# Mutations of a nanobody against a Bacteroidota endonuclease

The starting design was a 125-residue nanobody, modelled against one face of an endonuclease from Bacteroidota. Residues are numbered sequentially along each chain, without an antibody numbering scheme.

Target sequence: MSHYVYIIQSLIDFSFYKGYSADPVKRLKQHNEGDCHYSSTKTPWKLVYVELCNSKPEALKREKALKKYSHAQIENLIASSKNIIRKFISN

Starting nanobody: QVQLQESGGGLVQAGGSLRLSCAASGGTGTIKSMGWFRQAPGKEREFVAASVFVNGRTYYADSVRGRFTISRDNAKNTVYLEMNSLKPEDTAVYYCAAIILLRVGPTESIYRTFWGQGTQVTVSS

In silico complex, binder last:
């Protein structure tokens, strides 16, 4: 089972939400369908970052760390080679 | 290279009006949302308004709802912010921003956020 940390961005106010999932694409759909209280007022969201972790504990630690990143740090991360989003957004 | 250019800022008396424009150019890809943010001295940048292209809706911060109107011209990749009933508290640098889906490979696209340089709005009492 794969362990991903992901970041989604609101198209409303451009804010970021950081999460953990085995399936970031499915989790994005859940956010956009209003299934999460914290994100339902800012739909629609788009997936902007995915990072693979070795285990669930490592992914949760990474998620917590990413919640402390500034907006500028998140933008740099999205542009970095750590971002494997291309595996999740191809046609 | 994607560029966002703001215009229309300036000095205005309280109760007055201004209209800001922001044009996107330079290989913009597919624009998903465009909006306005502002930053007053000593404060963090805050959301003002957005036009979300994918659902056709507009959104406003509570502090500007009813006074500001965002609109767009899809043919020109341009958004406008019509600011009415201006207050001294609206004084800030106003930034245009866009979330754009850029093609980065034959079958790959990514979302990127682009920011303009900002335009000063000053509301005097």
């Amino acid at each position: 089972m794969s362990h991903y940390v992901y970041i989604i961005q609101s198209l409303i106010d451009f804010s970021f939400y950081k999460g953990y999932s085995a399936d970031p694409v499915k989790r994005l759909k859940q956010h956009n369908e209003g299934d999460c209280h914290y994100s339902s007022t800012k739909t629609p969201w788009k997936l902007v970052y995915v990072e693979l972790c070795n285990s669930k504990p490592e992914a949760l630690k990474r998620e917590k760390a990413l919640k402390k990143y500034s907006h500028a740090q998140i933008e740099n991360l999205i542009a970095s080679s750590k971002n494997i989003i291309r595996k999740f957004i191809s046609n | 290279q994607v560029q966002l250019q703001e215009s229309g800022g300036g000095l205005v008396q309280a109760g007055g009006s201004l209209r800001l424009s922001c044009a996107a150019s330079g290989g913009t890809g597919t624009i998903k949302s465009m909006g306005w943010f502002r930053q007053a001295p000593g404060k963090e940048r805050e959301f003002v308004a957005a036009s979300v292209f994918v659902n056709g809706r507009t959104y406003y911060a509570d502090s500007v709802r009813g006074r500001f109107t965002i609109s767009r011209d899809n043919a020109k990749n341009t958004v406008y912010l019509e600011m009415n009933s201006l207050k001294p508290e609206d004084t800030a640098v106003y930034y245009c921003a866009a979330i754009i889906l850029l093609r980065v490979g034959p079958t790959e696209s990514i979302y990127r956020t682009f920011w303009g340089q900002g335009t000063q709005v000053t509301v005097s009492s």

The nanobody surrounded a largely hydrophobic turn of the target, running from L11 to F14. Its K32, S33, V52, V54 and I99 gathered around target L11, whose backbone formed a hydrogen bond with S33. Binder F47, V52 and Y59 covered target I12, while binder S33, F37, A97, I99 and T113 enclosed target F14. CDR3 reached further, to target Q9, K46, R86 and N91.

All structures were computed, and every change in binding reflects a model's assessment of the predicted interface rather than a measurement. Each variant was made from the running best and compared with it.

## E108G

With E108G, the design came out far behind in the prediction. The CDR3 glutamate had rested against target R86, whereas glycine only grazed target I89. Binder F37 and V54 also lost their contacts with the target turn. Removing the side chain and loosening the backbone may have unsettled the loop.

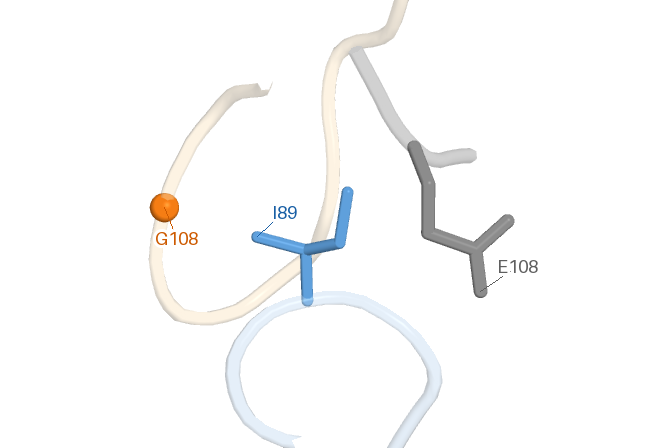
E108G near target I89, with the old binder laid onto the new pose; in close-ups the old side chain is gray, the new one orange and target residues blue. These views use one predicted model apiece and draw its polar contacts as dashes; the description keeps to bonds found in a majority of the models.

## S33M + M34Y

The predicted effect of S33M + M34Y was strongly negative, and the complex could no longer be placed reliably. In CDR1, S33 had bonded to the backbone of target L11 and touched F14, which binder M34 only brushed. Methionine lacks the serine hydroxyl, and both replacements are larger. A lost bond or crowding could be responsible, but the mutations were not separated.

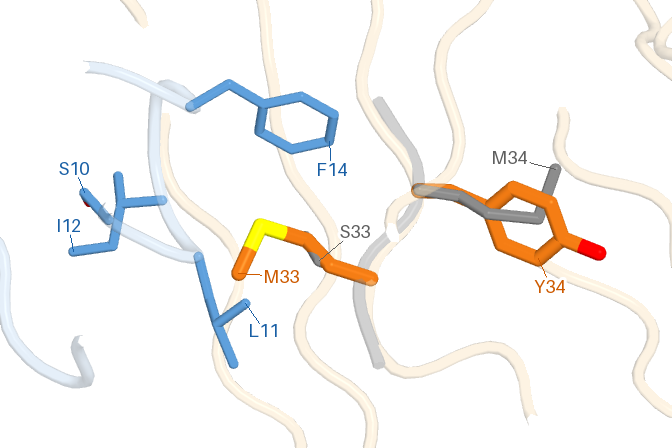
S33M + M34Y laid onto the earlier design's pose, beside target S10, L11, I12 and F14.

## A50L

A50L also fell far behind in the prediction, leaving the binding orientation uncertain. This CDR2 alanine had sat just within reach of target L11 and I12. Although leucine suits such neighbours chemically, there was probably too little room for it.

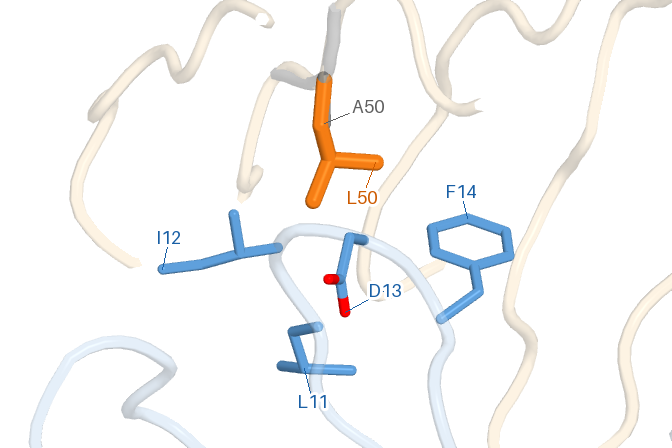
A50L laid onto the earlier design's pose, beside target L11, I12, D13 and F14.

## V52F + E108W

V52F + E108W had a negative predicted effect. In CDR2, phenylalanine kept valine's contacts with target L11, I12 and P44, and in CDR3, tryptophan touched target I89 as well as R86. However, binder S33, F37 and F47 each lost contact with part of the target turn, while binder A50 gained F14. Either large ring might have shifted the fit.

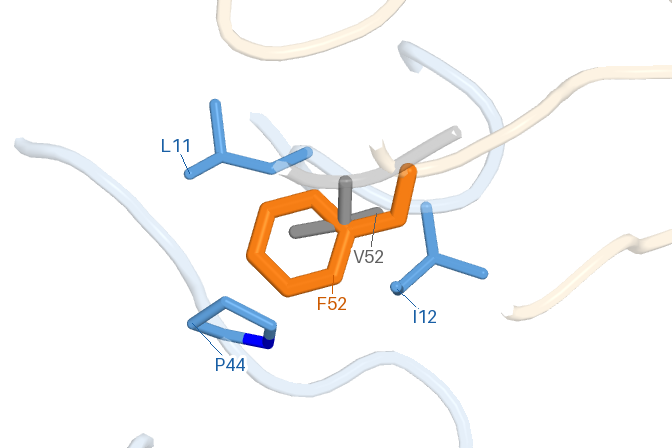
V52F beside target L11, I12 and P44.

## A97F

The prediction put A97F far behind, without a dependable binding arrangement. The alanine, at the base of CDR3, had lain directly against target F14. Its methyl group seemed to leave space for the target's ring, space that a second ring would have competed for.

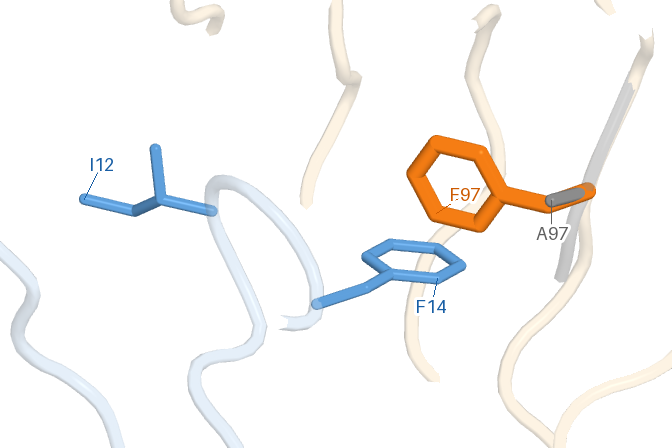
A97F laid onto the earlier design's pose, beside target I12 and F14.

## K32A

K32A came out ahead in the prediction and became the running best. Both lysine and alanine at this CDR1 position touched target L11, so the contacts did not explain the gain. Possibly alanine supplied the useful nonpolar surface without bringing a long, charged side chain to a hydrophobic patch.

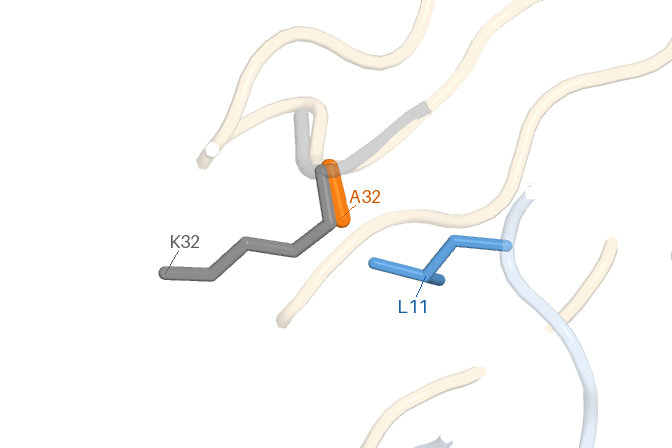
K32A beside target L11.

## V52S

For V52S, the predicted effect was large and negative. Valine had fitted among target L11, I12 and P44; serine lost I12 and scarcely reached the other two. Binder A50 and Y59 picked up contacts with the turn, while binder F37 lost target D13. A small polar group was probably a poor filling for this hydrophobic hollow.

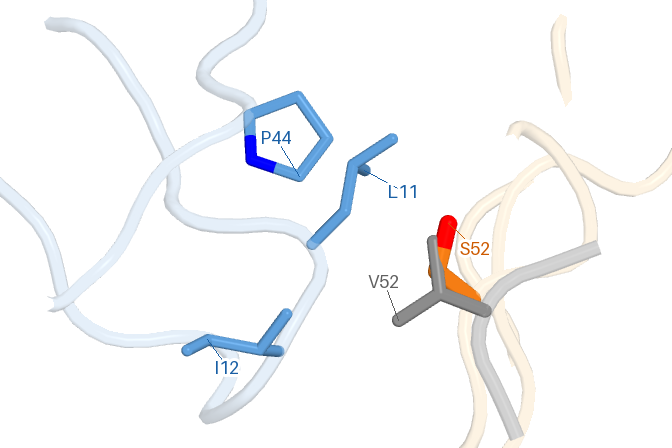
V52S beside target L11, I12 and P44.

## S33K + A98G

S33K + A98G finished far behind in the prediction, and no trustworthy model of the complex emerged. Lysine put length and charge where serine had bonded to the backbone of target L11. Glycine added flexibility to CDR3 where alanine had skimmed target F14. This again suggested that binder position 33 needed to stay small, although it had again been changed with a partner.

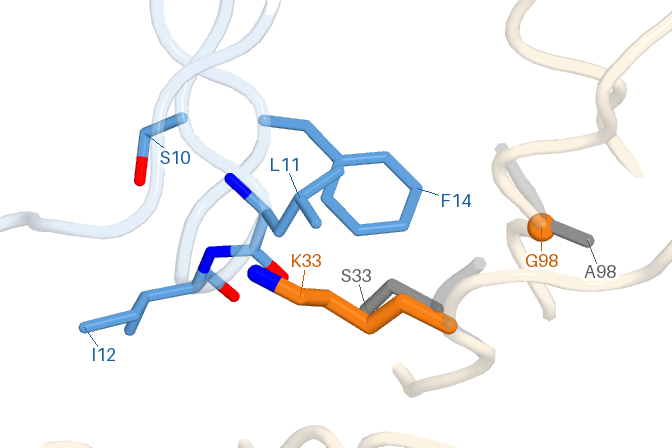
S33K + A98G laid onto the earlier design's pose, beside target S10, L11, I12 and F14.

## Y59D + Y111E

A strongly negative predicted effect followed Y59D + Y111E, with the nanobody's placement left in doubt. Y59 in CDR2 had covered target I12, and Y111 in CDR3 had leaned on target K46. Glutamate could in principle pair with that lysine, but aspartate would sit poorly near target I12 and the acidic D13. The loss of either ring may have mattered.

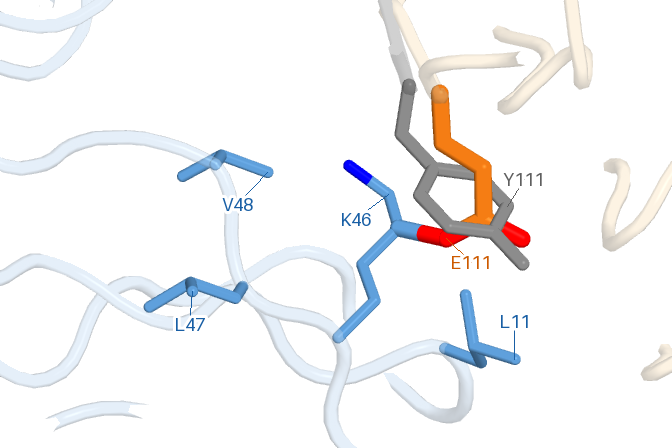
Y111E with target L11, K46, L47 and V48.

## S109H + Y111K

S109H + Y111K came out far behind in the prediction. In CDR3, serine's faint contact with target I89 gave way to a histidine with no consistent partner. Lysine left tyrosine's partner, target K46, for Q9, V48 and I78, forming a hydrogen bond to Q9 and a salt bridge with target E75. Binder L101 now met target K46, and binder E108 paired with target R86. These additions did not account for the loss, though they suggested a rearranged loop.

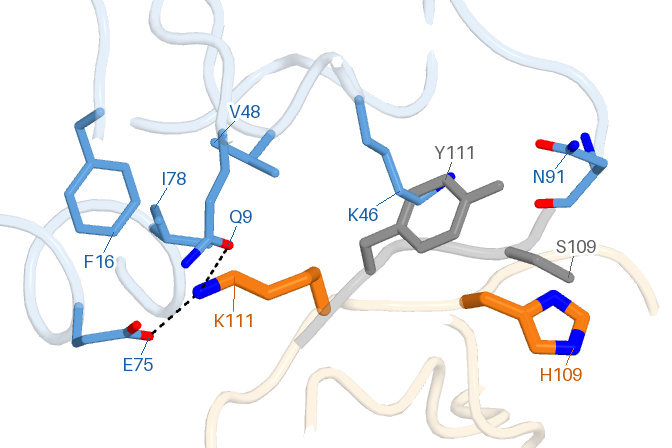
S109H + Y111K with target Q9, F16, K46, V48, E75, I78 and N91.

## T107H

T107H left the prediction essentially level, and the running best stood. The CDR3 threonine had held target N91 largely through backbone hydrogen bonds. Histidine kept some of that bonding, which may explain the tolerance. Elsewhere, binder Y111 gained target V48 and binder R112 formed a salt bridge with target E75, while binder V52 drew away from target I12 and P44.

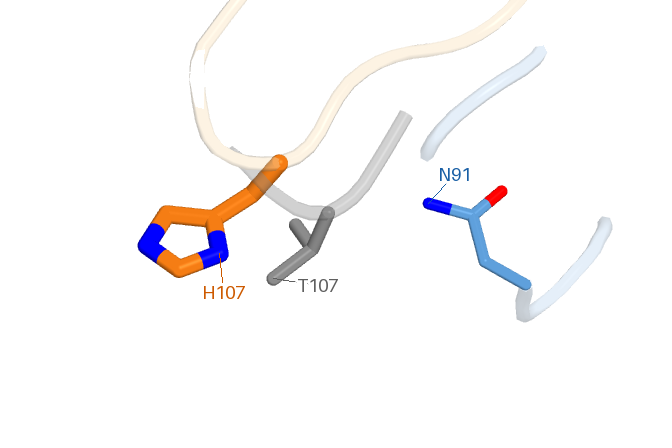
T107H beside target N91, with the old binder laid onto the new pose.

## V52L + S109T

The predicted effect of V52L + S109T was negative. Leucine met target L11, I12 and P44 as valine had, and threonine, like serine, only brushed target I89. Binder F37 lost target D13. The contacts explained little, but the result was consistent with valine's compact shape fitting better than leucine or phenylalanine, neither of which was tested alone.

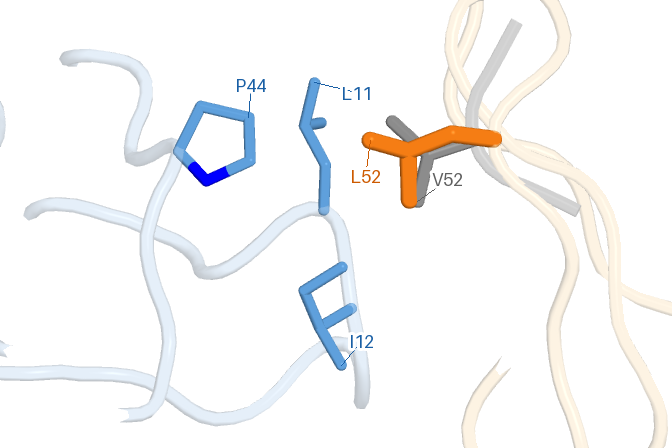
V52L beside target L11, I12 and P44.

## Y59L + S109P

Y59L + S109P landed far behind in the prediction. Leucine still touched target I12, and proline remained at the fringe of target I89. Binder R57 gained a hydrogen bond to the backbone of target T43, but framework F37 and F47 lost target D13 and I12, respectively. Either the missing aromatic surface or proline's constraint on CDR3 could have disturbed the seating.

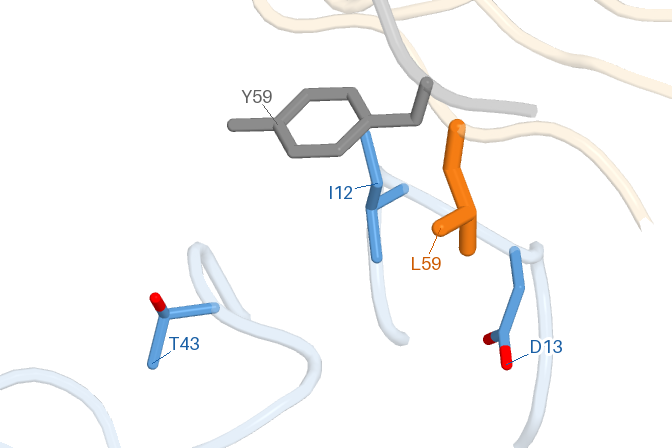
Y59L with target I12, D13 and T43.

## V54E + T113S

V54E + T113S had a positive predicted effect and joined K32A in the running best. In CDR2, glutamate preserved valine's contact with target L11 and added a salt bridge to target K46, a plausible fit where a hydrophobic patch borders a positive charge. In CDR3, threonine had bonded to target Q9 and touched F14; serine instead hydrogen-bonded to target E75. Binder E108 also formed a salt bridge with target R86. The gain could not be assigned to either mutation alone.

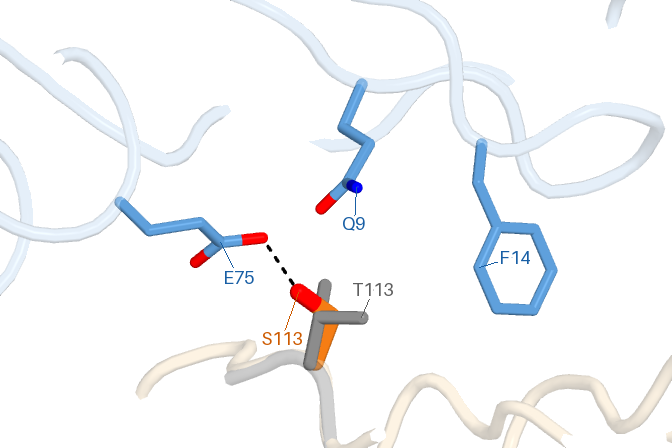
T113S with target Q9, F14 and E75.

## Y111H

The prediction hardly moved with Y111H, which was not carried forward. In the running best, tyrosine both lay against target K46 and hydrogen-bonded to it. Histidine retained the contact without the bond, suggesting that a ring beside the lysine was sufficient.

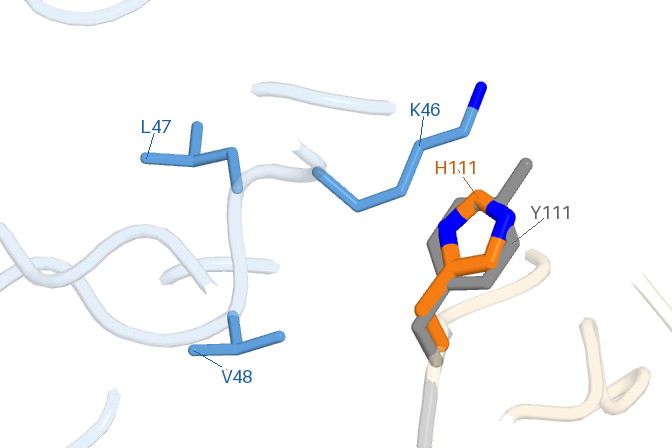
Y111H with target K46, L47 and V48.

## S113K

S113K dropped the design far behind in the prediction. Lysine replaced serine's hydrogen bond to target E75 with a salt bridge and also pressed against target F14. The contacts looked favorable, so the cause was unclear. A long, charged side chain may have been hard to accommodate where threonine and serine had fitted.

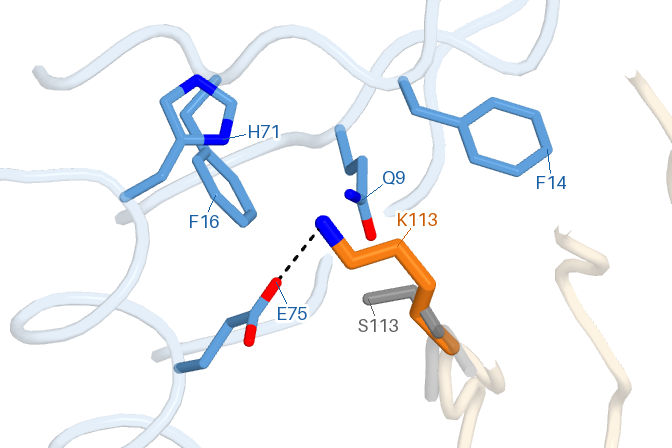
S113K with target Q9, F14, F16, H71 and E75.

## F53W + G56D

F53W + G56D was about neutral in the prediction and was not retained. Neither CDR2 position made lasting contact with the target before or after, which probably explained why added bulk and charge mattered so little.

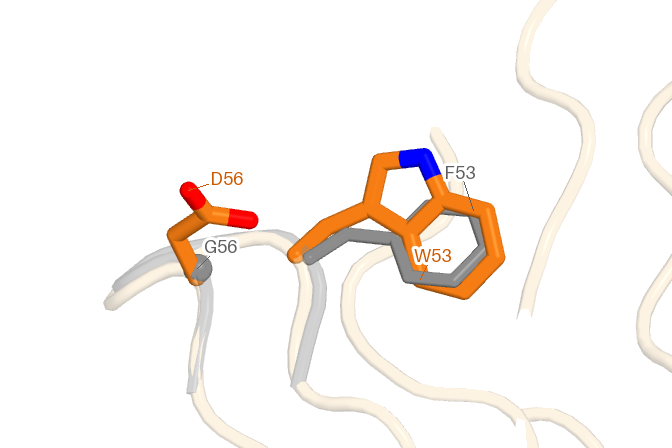
F53W + G56D, with no target residue close enough to be drawn.

## R112L

With R112L, the design roughly tied the running best in the prediction and did not replace it. The CDR3 arginine had skimmed target I78 and A79, and leucine skimmed only I78. Binder W115 gained a hydrogen bond to target E75. The position appeared too peripheral for its charge to count for much.

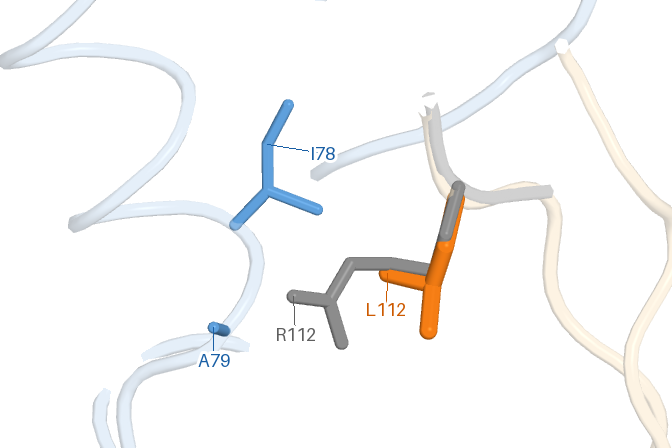
R112L near target I78 and A79.

## E108Q

The predicted effect of E108Q was negligible, so glutamate stayed. Glutamine gave up the salt bridge to target R86 but lay along that residue and hydrogen-bonded to its backbone. Set beside E108G, this suggested that a side chain able to engage the arginine mattered more than its charge.

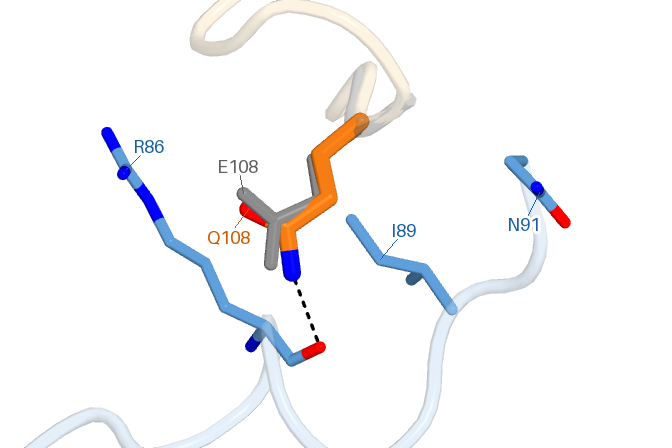
E108Q with target R86, I89 and N91.

## The resulting design

The best design overall carried K32A + V54E + T113S. It came out far ahead of the start in the prediction, and its interface was modelled with confidence.

Final nanobody: QVQLQESGGGLVQAGGSLRLSCAASGGTGTIASMGWFRQAPGKEREFVAASVFENGRTYYADSVRGRFTISRDNAKNTVYLEMNSLKPEDTAVYYCAAIILLRVGPTESIYRSFWGQGTQVTVSS

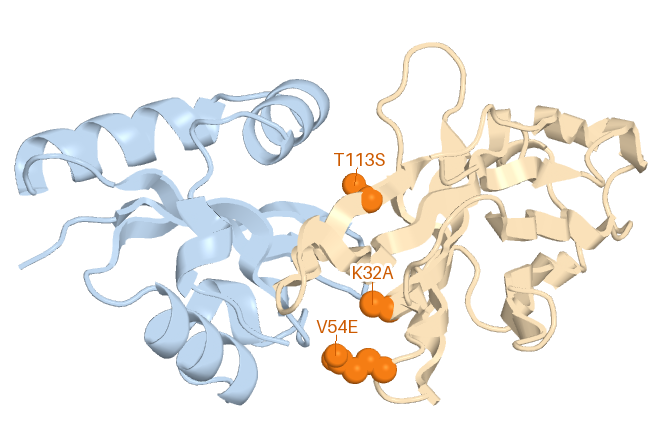
The whole final complex, with the target pale blue, the binder pale orange and side chains that differ from the start as orange spheres.

## What the target wanted from a binder

The predictions favored a close-fitting, mostly nonpolar cradle for target L11, I12 and F14. This meant small binder residues at 32, 50 and 97, a serine at 33 to bond to the target backbone, and a compact valine at 52. Binder F37, F47, Y59 and I99 completed the cradle, although the evidence for Y59 came from paired mutations and the other three were never varied.

Around that core, the favored design placed glutamate at binder 54 and a ring at 111 beside target K46, and a short hydroxyl side chain at 113 near target E75. Glutamate or glutamine at binder 108 served target R86, while the backbone of 107 held target N91. Binder positions 53, 56, 107 and 112 tolerated the replacements tried.

The predictions disfavored bulk at binder 50 and 97, serine at 52, glycine at 108 and lysine at 113, and probably larger residues at 33 and 52 as well. An extra salt bridge did not guarantee a predicted gain, and preserving the fit around the target's hydrophobic turn appeared to matter more.